Scientist: A tryptophan sits in a loop at the edge of this site, beside helices rich in alanine. The target is a VOC domain-containing protein, possibly just one domain of it, and the binder is a nanobody.

Target sequence: MLDHVSITVSDIAAAEKFYDAIMHALGIVKVGRRDDWLGYGERSRASYPDRVYISIRKGAKPDDAPGRHWCFKAKWQTQVDAFWDAGIAAGGSDEGAPGLRSYHTSYYAAFLRDPDGNRIEAVCHAAV

Starting nanobody: EVQLQESGGGLVQAGGSLRLSCAASGSTDGIFQSGWYRQAPGKQREVVAVIFSDGVTIYVDSVKGRFTISRDNAKNTVYLQMNSLKPEDTAVYYCNVLKADAYNTSEWGKGTLVTVSS

Structure prediction before any mutation:
Amino acid sequence: MLDHVSITVSDIAAAEKFYDAIMHALGIVKVGRRDDWLGYGERSRASYPDRVYISIRKGAKPDDAPGRHWCFKAKWQTQVDAFWDAGIAAGGSDEGAPGLRSYHTSYYAAFLRDPDGNRIEAVCHAAV
Amino acid sequence: EVQLQESGGGLVQAGGSLRLSCAASGSTDGIFQSGWYRQAPGKQREVVAVIFSDGVTIYVDSVKGRFTISRDNAKNTVYLQMNSLKPEDTAVYYCNVLKADAYNTSEWGKGTLVTVSS
């Protein structure tokens, strides 16, 4: 469905601290950095057309728009726990501690804001 | 299945040092993250530092440069070296371990009290 997504941040150094921490907790590889962006995951190529890539790009501080929300999949519930702990330690803000949500019977999620206030979620759908 | 025992707490004067230990026993294979947390009187428990199984560490800003988390895999023990202690560091310190498995293992120790006097 998605091939790639971009997230705007105002401070790459602060964003790098936060996104390195949460991506490490989720087992997502870091694949690049420059003064104005960070890369996580893998870019699609002709021989690998089904990859997913996330870029963190320097720009103006984003508005608090309700529809801007990025949710990452976790394989295990404890990766959702680690995402939340690591993100808070790395300069993120708590927006909802790890736990089951009412969307369906195995929706286990946690919610953070990055240093600019971007809404970031991690979810695990695996039955316990 | 995993049981944790903290030790090394006590009373220390400001500027002093303590080393906390968290010994894990039982089914310790597959621990991917260990961490130290603290709870001061009247406050919520907060993360202090985490260490991943590959050795990556993350610290909350208030302790960075003063505290060091480390792990001895042969002893199944996680340490928190606390230097330049301040009265604001007074809390009960807890360790936690996480496994990345289908059992969603998350285990907590009973806690060890650290009191920093001025």
């Amino acid at each position: 469905m998605l091939d790639h997504v971009s997230i705007t941040v105002s401070d790459i150094a602060a964003a790098e601290k936060f996104y390195d921490a949460i991506m490490h907790a989720l087992g997502i590889v870091k694949v690049g950095r420059r003064d104005d962006w960070l890369g996580y995951g893998e870019r699609s190529r002709a021989s690998y057309p089904d990859r997913v890539y996330i870029s963190i790009r320097k720009g103006a501080k984003p508005d608090d728009a309700p529809g801007r929300h990025w949710c990452f999949k976790a394989k295990w519930q404890t990766q959702v726990d680690a995402f939340w702990d690591a993100g808070i330690a790395a300069g993120g803000s708590d927006e909802g501690a790890p736990g089951l949500r009412s969307y369906h019977t195995s929706y286990y999620a946690a919610f953070l804001r990055d240093p600019d206030g971007n809404r970031i979620e991690a979810v695990c759908h695996a039955a316990v | 299945e995993v049981q944790l025992q903290e030790s090394g707490g006590g009373l220390v004067q400001a500027g002093g040092s303590l080393r906390l230990s968290c010994a894990a026993s039982g089914s310790t294979d597959g621990i991917f993250q260990s961490g130290w947390y603290r709870q001061a009187p009247g406050k919520q428990r907060e993360v202090v530092a985490v260490i991943f199984s590959d050795g990556v560490t993350i610290y909350v800003d208030s302790v960075k440069g003063r505290f060091t988390i480390s792990r001895d895999n042969a002893k199944n023990t996680v340490y928190l070296q606390m230097n330049s202690l301040k009265p604001e560091d007074t809390a009960v310190y807890y360790c936690n371990v996480l496994k990345a498995d289908a059992y969603n293992t998350s285990e907590w120790g009973k806690g060890t009290l650290v009191t920093v006097s001025s």

How do they meet?

Colleague: All the structures and binding outcomes here are computed predictions, with no assay behind them. Numbering runs sequentially along each chain, not by an antibody scheme. The binder's CDR3 reaches that tryptophan, W76, and neighbouring Q77 and T78. CDR1 lies over target A82, CDR2 covers target H24 and nearby alanines, and framework Y37 hydrogen-bonds to target D85.

Scientist: What does K99G/A100L in CDR3 do?

Colleague: It makes a far poorer predicted binder. Originally, the K99 backbone hydrogen-bonds to target T78 and A100 rests against target W76. The variant has no reliable placement. Glycine may loosen the loop, or leucine may crowd it, but their effects can't be separated.

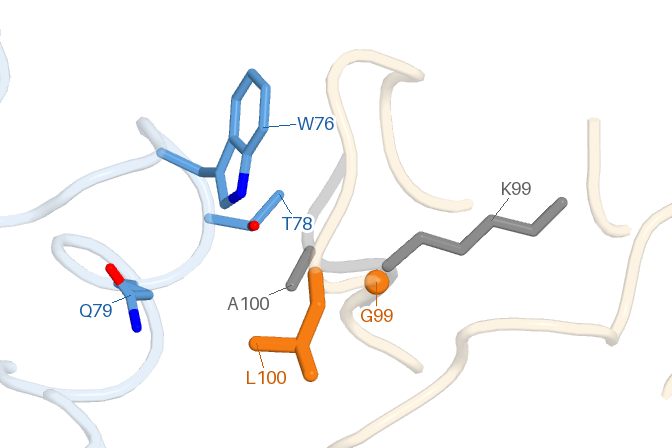
K99G/A100L near target W76, T78 and Q79, with old side chains gray, new ones orange and target residues blue. Dashes in these pictures mark polar contacts in a single prediction; a bond that most other predictions lack is treated as absent in the text.

Scientist: And A100L paired with a CDR1 change, as F32K/A100L?

Colleague: This is a far poorer predicted binder than the start, and its position on the target is uncertain. Binder F32 had covered target T78, Q79 and A82. Lysine would put a charge on that uncharged patch, a plausible cost, though A100L may contribute.

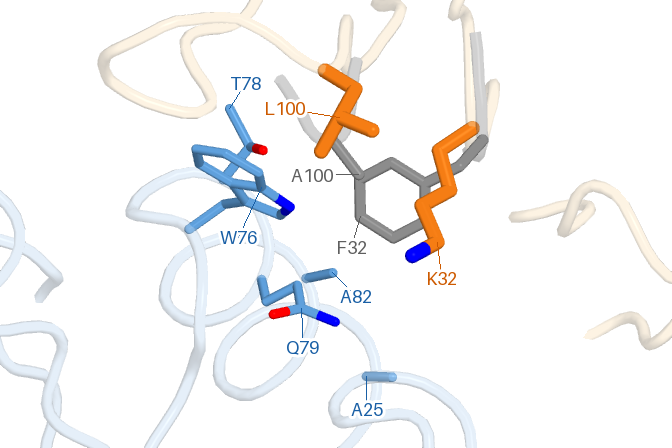
F32K/A100L laid onto the earlier pose, near target W76, T78, Q79 and A82.

Scientist: What about Q33V, also in CDR1?

Colleague: That gives a better predicted binder and becomes the running best. Glutamine sat against target A82, whereas valine only grazes it, and binder A100 stops packing against target W76. The contacts don't explain the gain, though a compact nonpolar side chain may be easier to accommodate beside alanine.

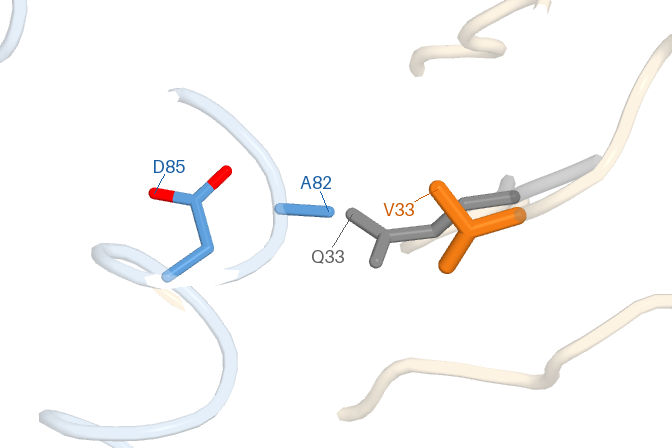
Q33V beside target A82 and D85.

Scientist: With V33 kept, how does A100L/T105V in CDR3 fare?

Colleague: It's a poorer predicted binder. A100's backbone hydrogen bond to target W76 gives way to leucine packing against W76 and Q79, and position 105 loses its faint contact with target T78. Binder N104 also loses its hydrogen bonds to target Q77, so the added bulk may displace the loop.

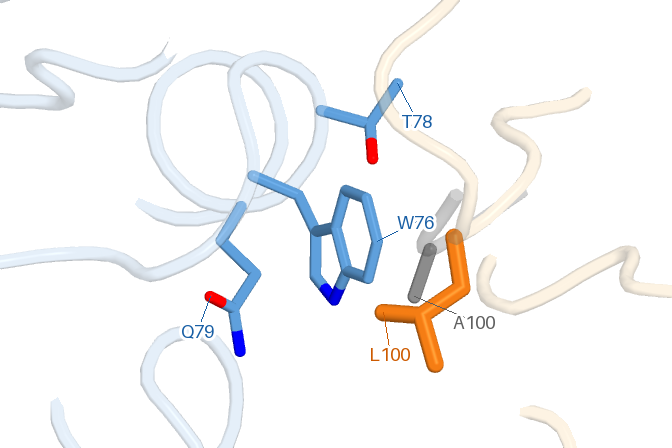
A100L beside target W76, T78 and Q79.

Scientist: What happens with F52T in CDR2?

Colleague: The result is a far poorer predicted binder, with no dependable pose. The phenylalanine ring lay against target H24 and A25, and threonine is probably too small to replace that broad surface.

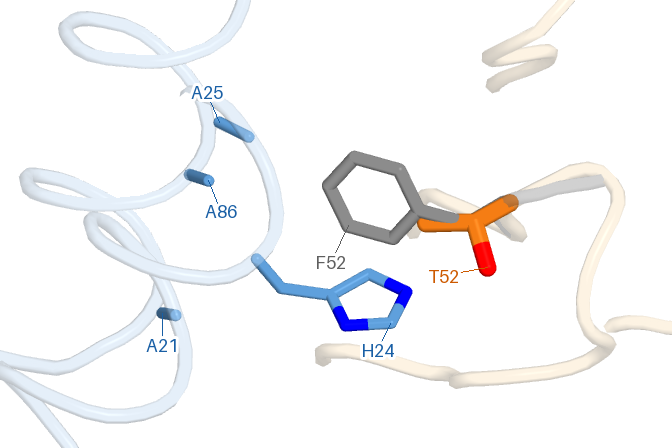
F52T laid onto the earlier pose, near target A21, H24, A25 and A86.

Scientist: How about V56T/N104G, spanning CDR2 and CDR3?

Colleague: Predicted binding is about the same, so neither is kept. Threonine, similar in shape to valine, still meets target H24. Glycine gives up N104's hydrogen bonds to target Q77, which suggests they add little here, unless V56T compensates.

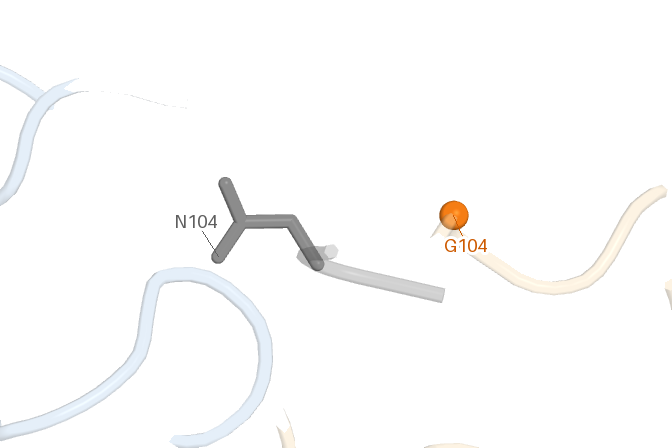
N104G, with the old binder laid onto the new pose.

Scientist: And L98K/N104D in CDR3?

Colleague: A better predicted binder emerges, and both changes carry forward. Lysine keeps leucine's contacts with target T78, D81 and A82 and adds a salt bridge to target D85. A long hydrocarbon stem with a positive tip seems well suited to this acidic stretch of helix. D104 loses the bonds to target Q77 and only brushes T78. The salt bridge is an appealing explanation, but this design doesn't isolate it.

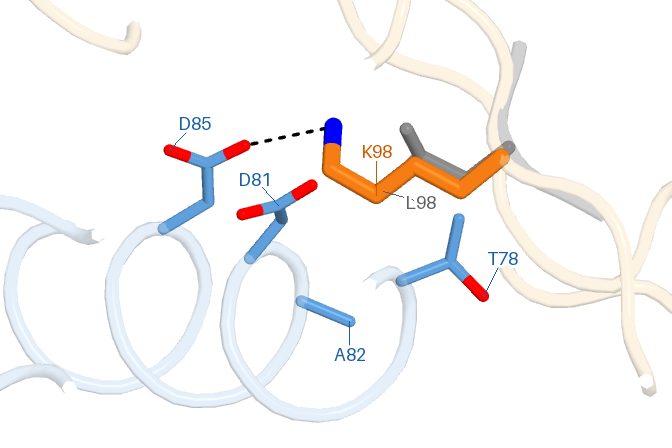
L98K among target T78, D81, A82 and D85.

Scientist: What comes of V56I/I58P in CDR2?

Colleague: Against the running best, it's a far poorer predicted binder. Position 56 still meets target H24. I58 had spanned target A21, A86, A89 and A90, while proline reaches only A21. Small alanines leave room for a larger hydrophobic partner, so the lost coverage probably matters. Proline may also distort the binder's strand.

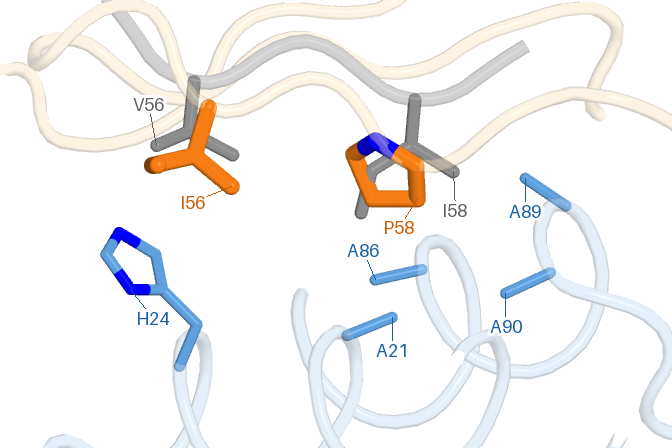
V56I/I58P near target A21, H24, A86, A89 and A90.

Scientist: Back in CDR3, what about D101E/T105I?

Colleague: It's a comparable predicted binder, and the running best stands. Glutamate lies against target W76 as aspartate did. Isoleucine just grazes target D81, where threonine had no steady contact.

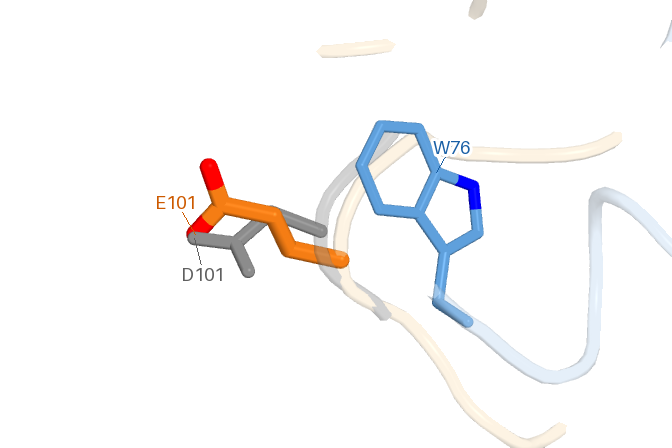
D101E beside target W76.

Scientist: And Y103F in the same loop?

Colleague: Predicted binding hardly moves, so tyrosine stays. It touches target A126 and V128, at the chain's end, and phenylalanine retains V128. The hydroxyl appears dispensable.

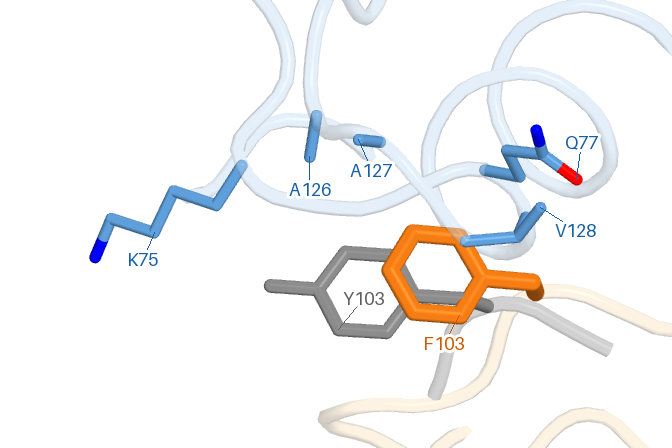
Y103F near target A126, A127 and V128.

Scientist: How does F52I in CDR2 do?

Colleague: It's a far poorer predicted binder and can't be placed with confidence. Isoleucine is hydrophobic, yet like threonine it is a poor substitute. Both branch close to the backbone and lack a ring, so target H24 and A25 probably favor phenylalanine's reach and flat face.

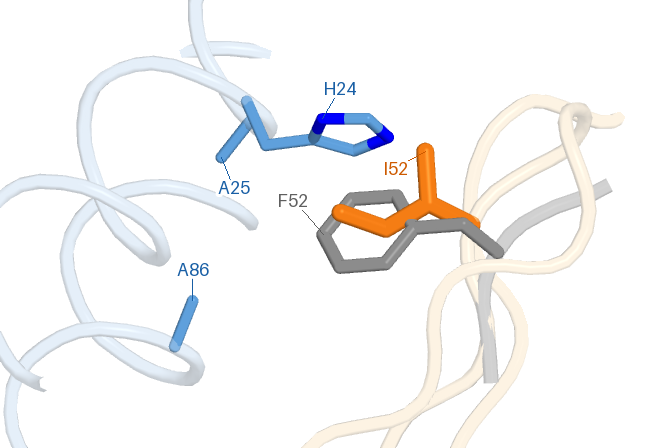
F52I near target H24, A25 and A86.

Scientist: What about D54L/D101N, in CDR2 and CDR3?

Colleague: That pair yields a far poorer predicted binder. D54 hydrogen-bonded to target H24, which leucine's side chain cannot do, and leucine finds no lasting contact. N101 only skims target W76, and binder I58 loses target A86. Either change could be responsible.

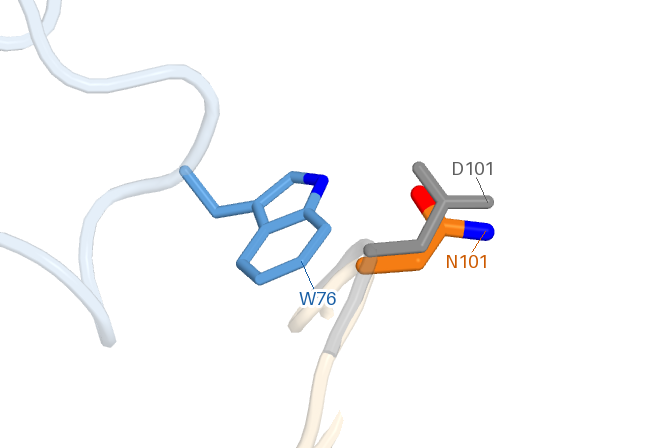
D101N beside target W76.

Scientist: And T57P/K98L, in those same loops?

Colleague: This design is a far poorer predicted binder too. Restoring leucine preserves the packing at 98 but removes the salt bridge to target D85. Position 57 has no steady target contact either way, but proline might bend the backbone beside binder I58, which loses target A86.

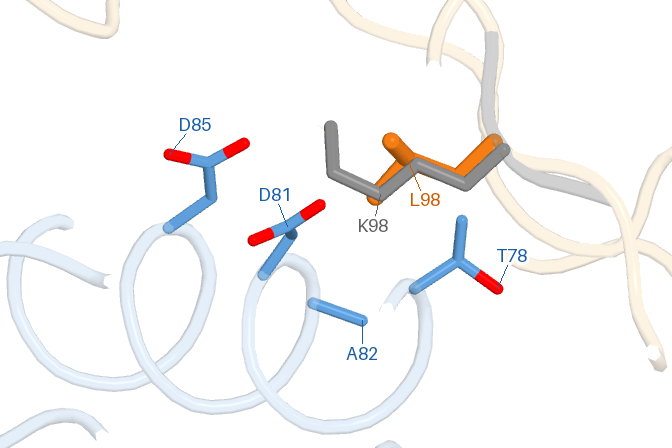
K98L among target T78, D81, A82 and D85.

Scientist: What does D101S/A102P do in CDR3?

Colleague: It produces a better predicted binder, the new running best. Serine keeps the contact with target W76, while proline gives up alanine's faint contacts. Binder F32 and D104 now meet W76 as well, and D104 hydrogen-bonds to the backbone of target Q77, although K98 loses target A82 and Y103 loses target V128. Proline may set a favorable loop shape, but removing the charge at 101 could also help.

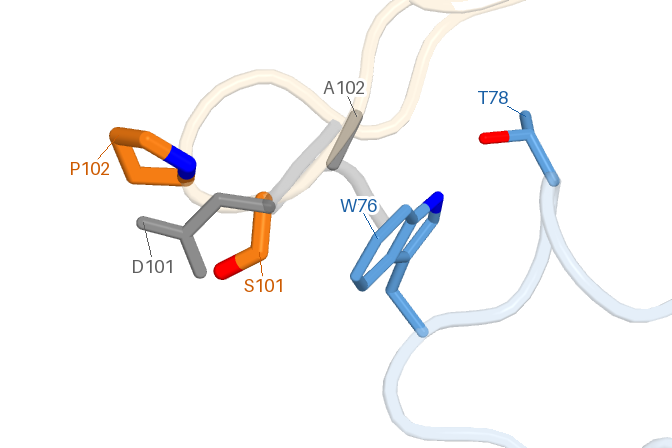
D101S/A102P near target W76 and T78.

Scientist: From there, how does K98L/S101D fare?

Colleague: Those reversions make a far poorer predicted binder. The salt bridge to target D85 disappears, binder positions 32, 101 and 104 all lose their packing against target W76, and D104 loses its bond to target Q77. Both designs that remove K98 fall sharply, which supports a role for lysine, though each carries another change.

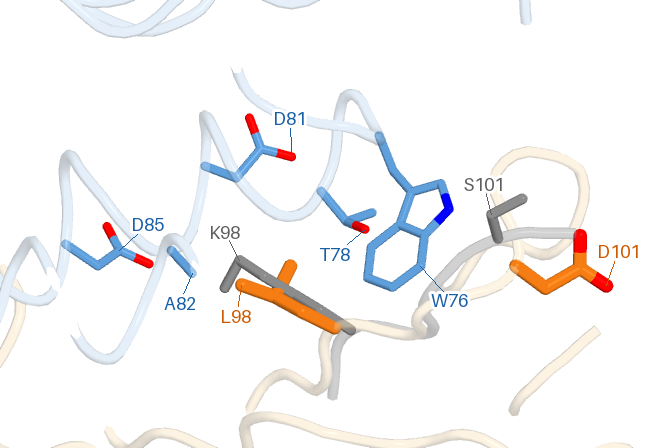
K98L/S101D near target W76, T78, D81, A82 and D85.

Scientist: And S106F, toward the end of CDR3?

Colleague: It comes out a poorer predicted binder. Serine lightly touched target T78, but phenylalanine finds no steady partner, and binder F32, S101 and D104 come away from target W76. The large ring may disturb the loop's shape.

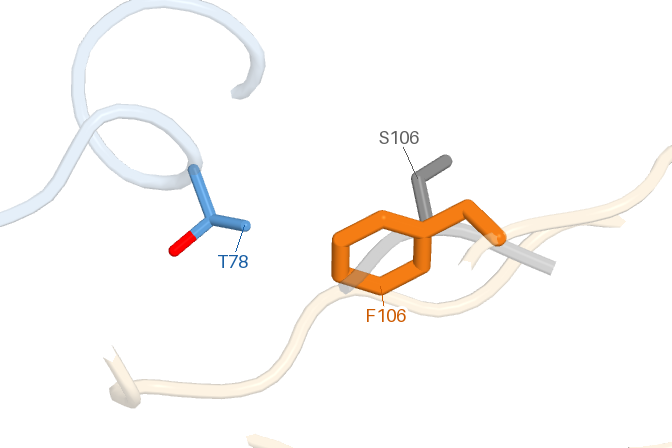
S106F beside target T78.

Scientist: Which design is best overall?

Colleague: The one carrying Q33V/L98K/D101S/A102P/N104D. It's a far better predicted binder than the start, with a confidently modelled interface.

Its sequence: EVQLQESGGGLVQAGGSLRLSCAASGSTDGIFVSGWYRQAPGKQREVVAVIFSDGVTIYVDSVKGRFTISRDNAKNTVYLQMNSLKPEDTAVYYCNVKKASPYDTSEWGKGTLVTVSS

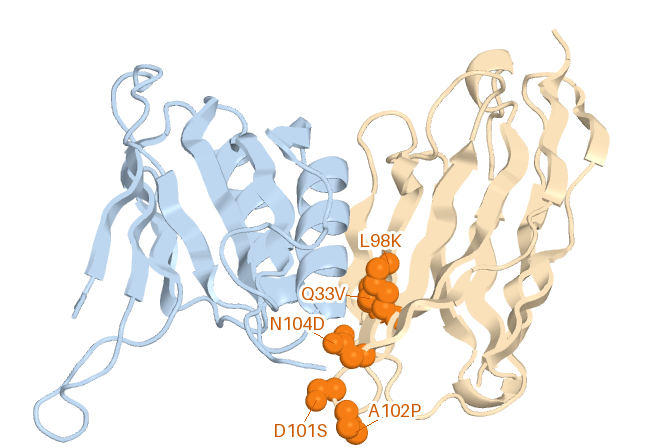
The final complex, with the target pale blue, the binder pale orange and side chains that differ from the start as orange spheres.

Scientist: So what does this target want from a binder?

Colleague: The predictions favor hydrophobic cover for its helices: an aromatic ring at binder 52 against target H24 and A25, I58 across the alanines, and F32 over target T78, Q79 and A82. At binder 33, they prefer valine to glutamine.

They also favor polar partners around that core, with binder K98 and Y37 meeting target D85, and binder D54 meeting target H24. Framework D61 pairs with target K17, and V47 covers target I88 and A89, though no design tests the framework. The favored CDR3 has S101, P102 and D104, gathering around target W76 and hydrogen-bonding to Q77 and T78.

They disfavor threonine or isoleucine at binder 52 and phenylalanine at 106. Proline at 57 or 58, lysine at 32, glycine at 99 and leucine at 54, 98 or 100 also look worth avoiding, although that evidence comes only from paired changes.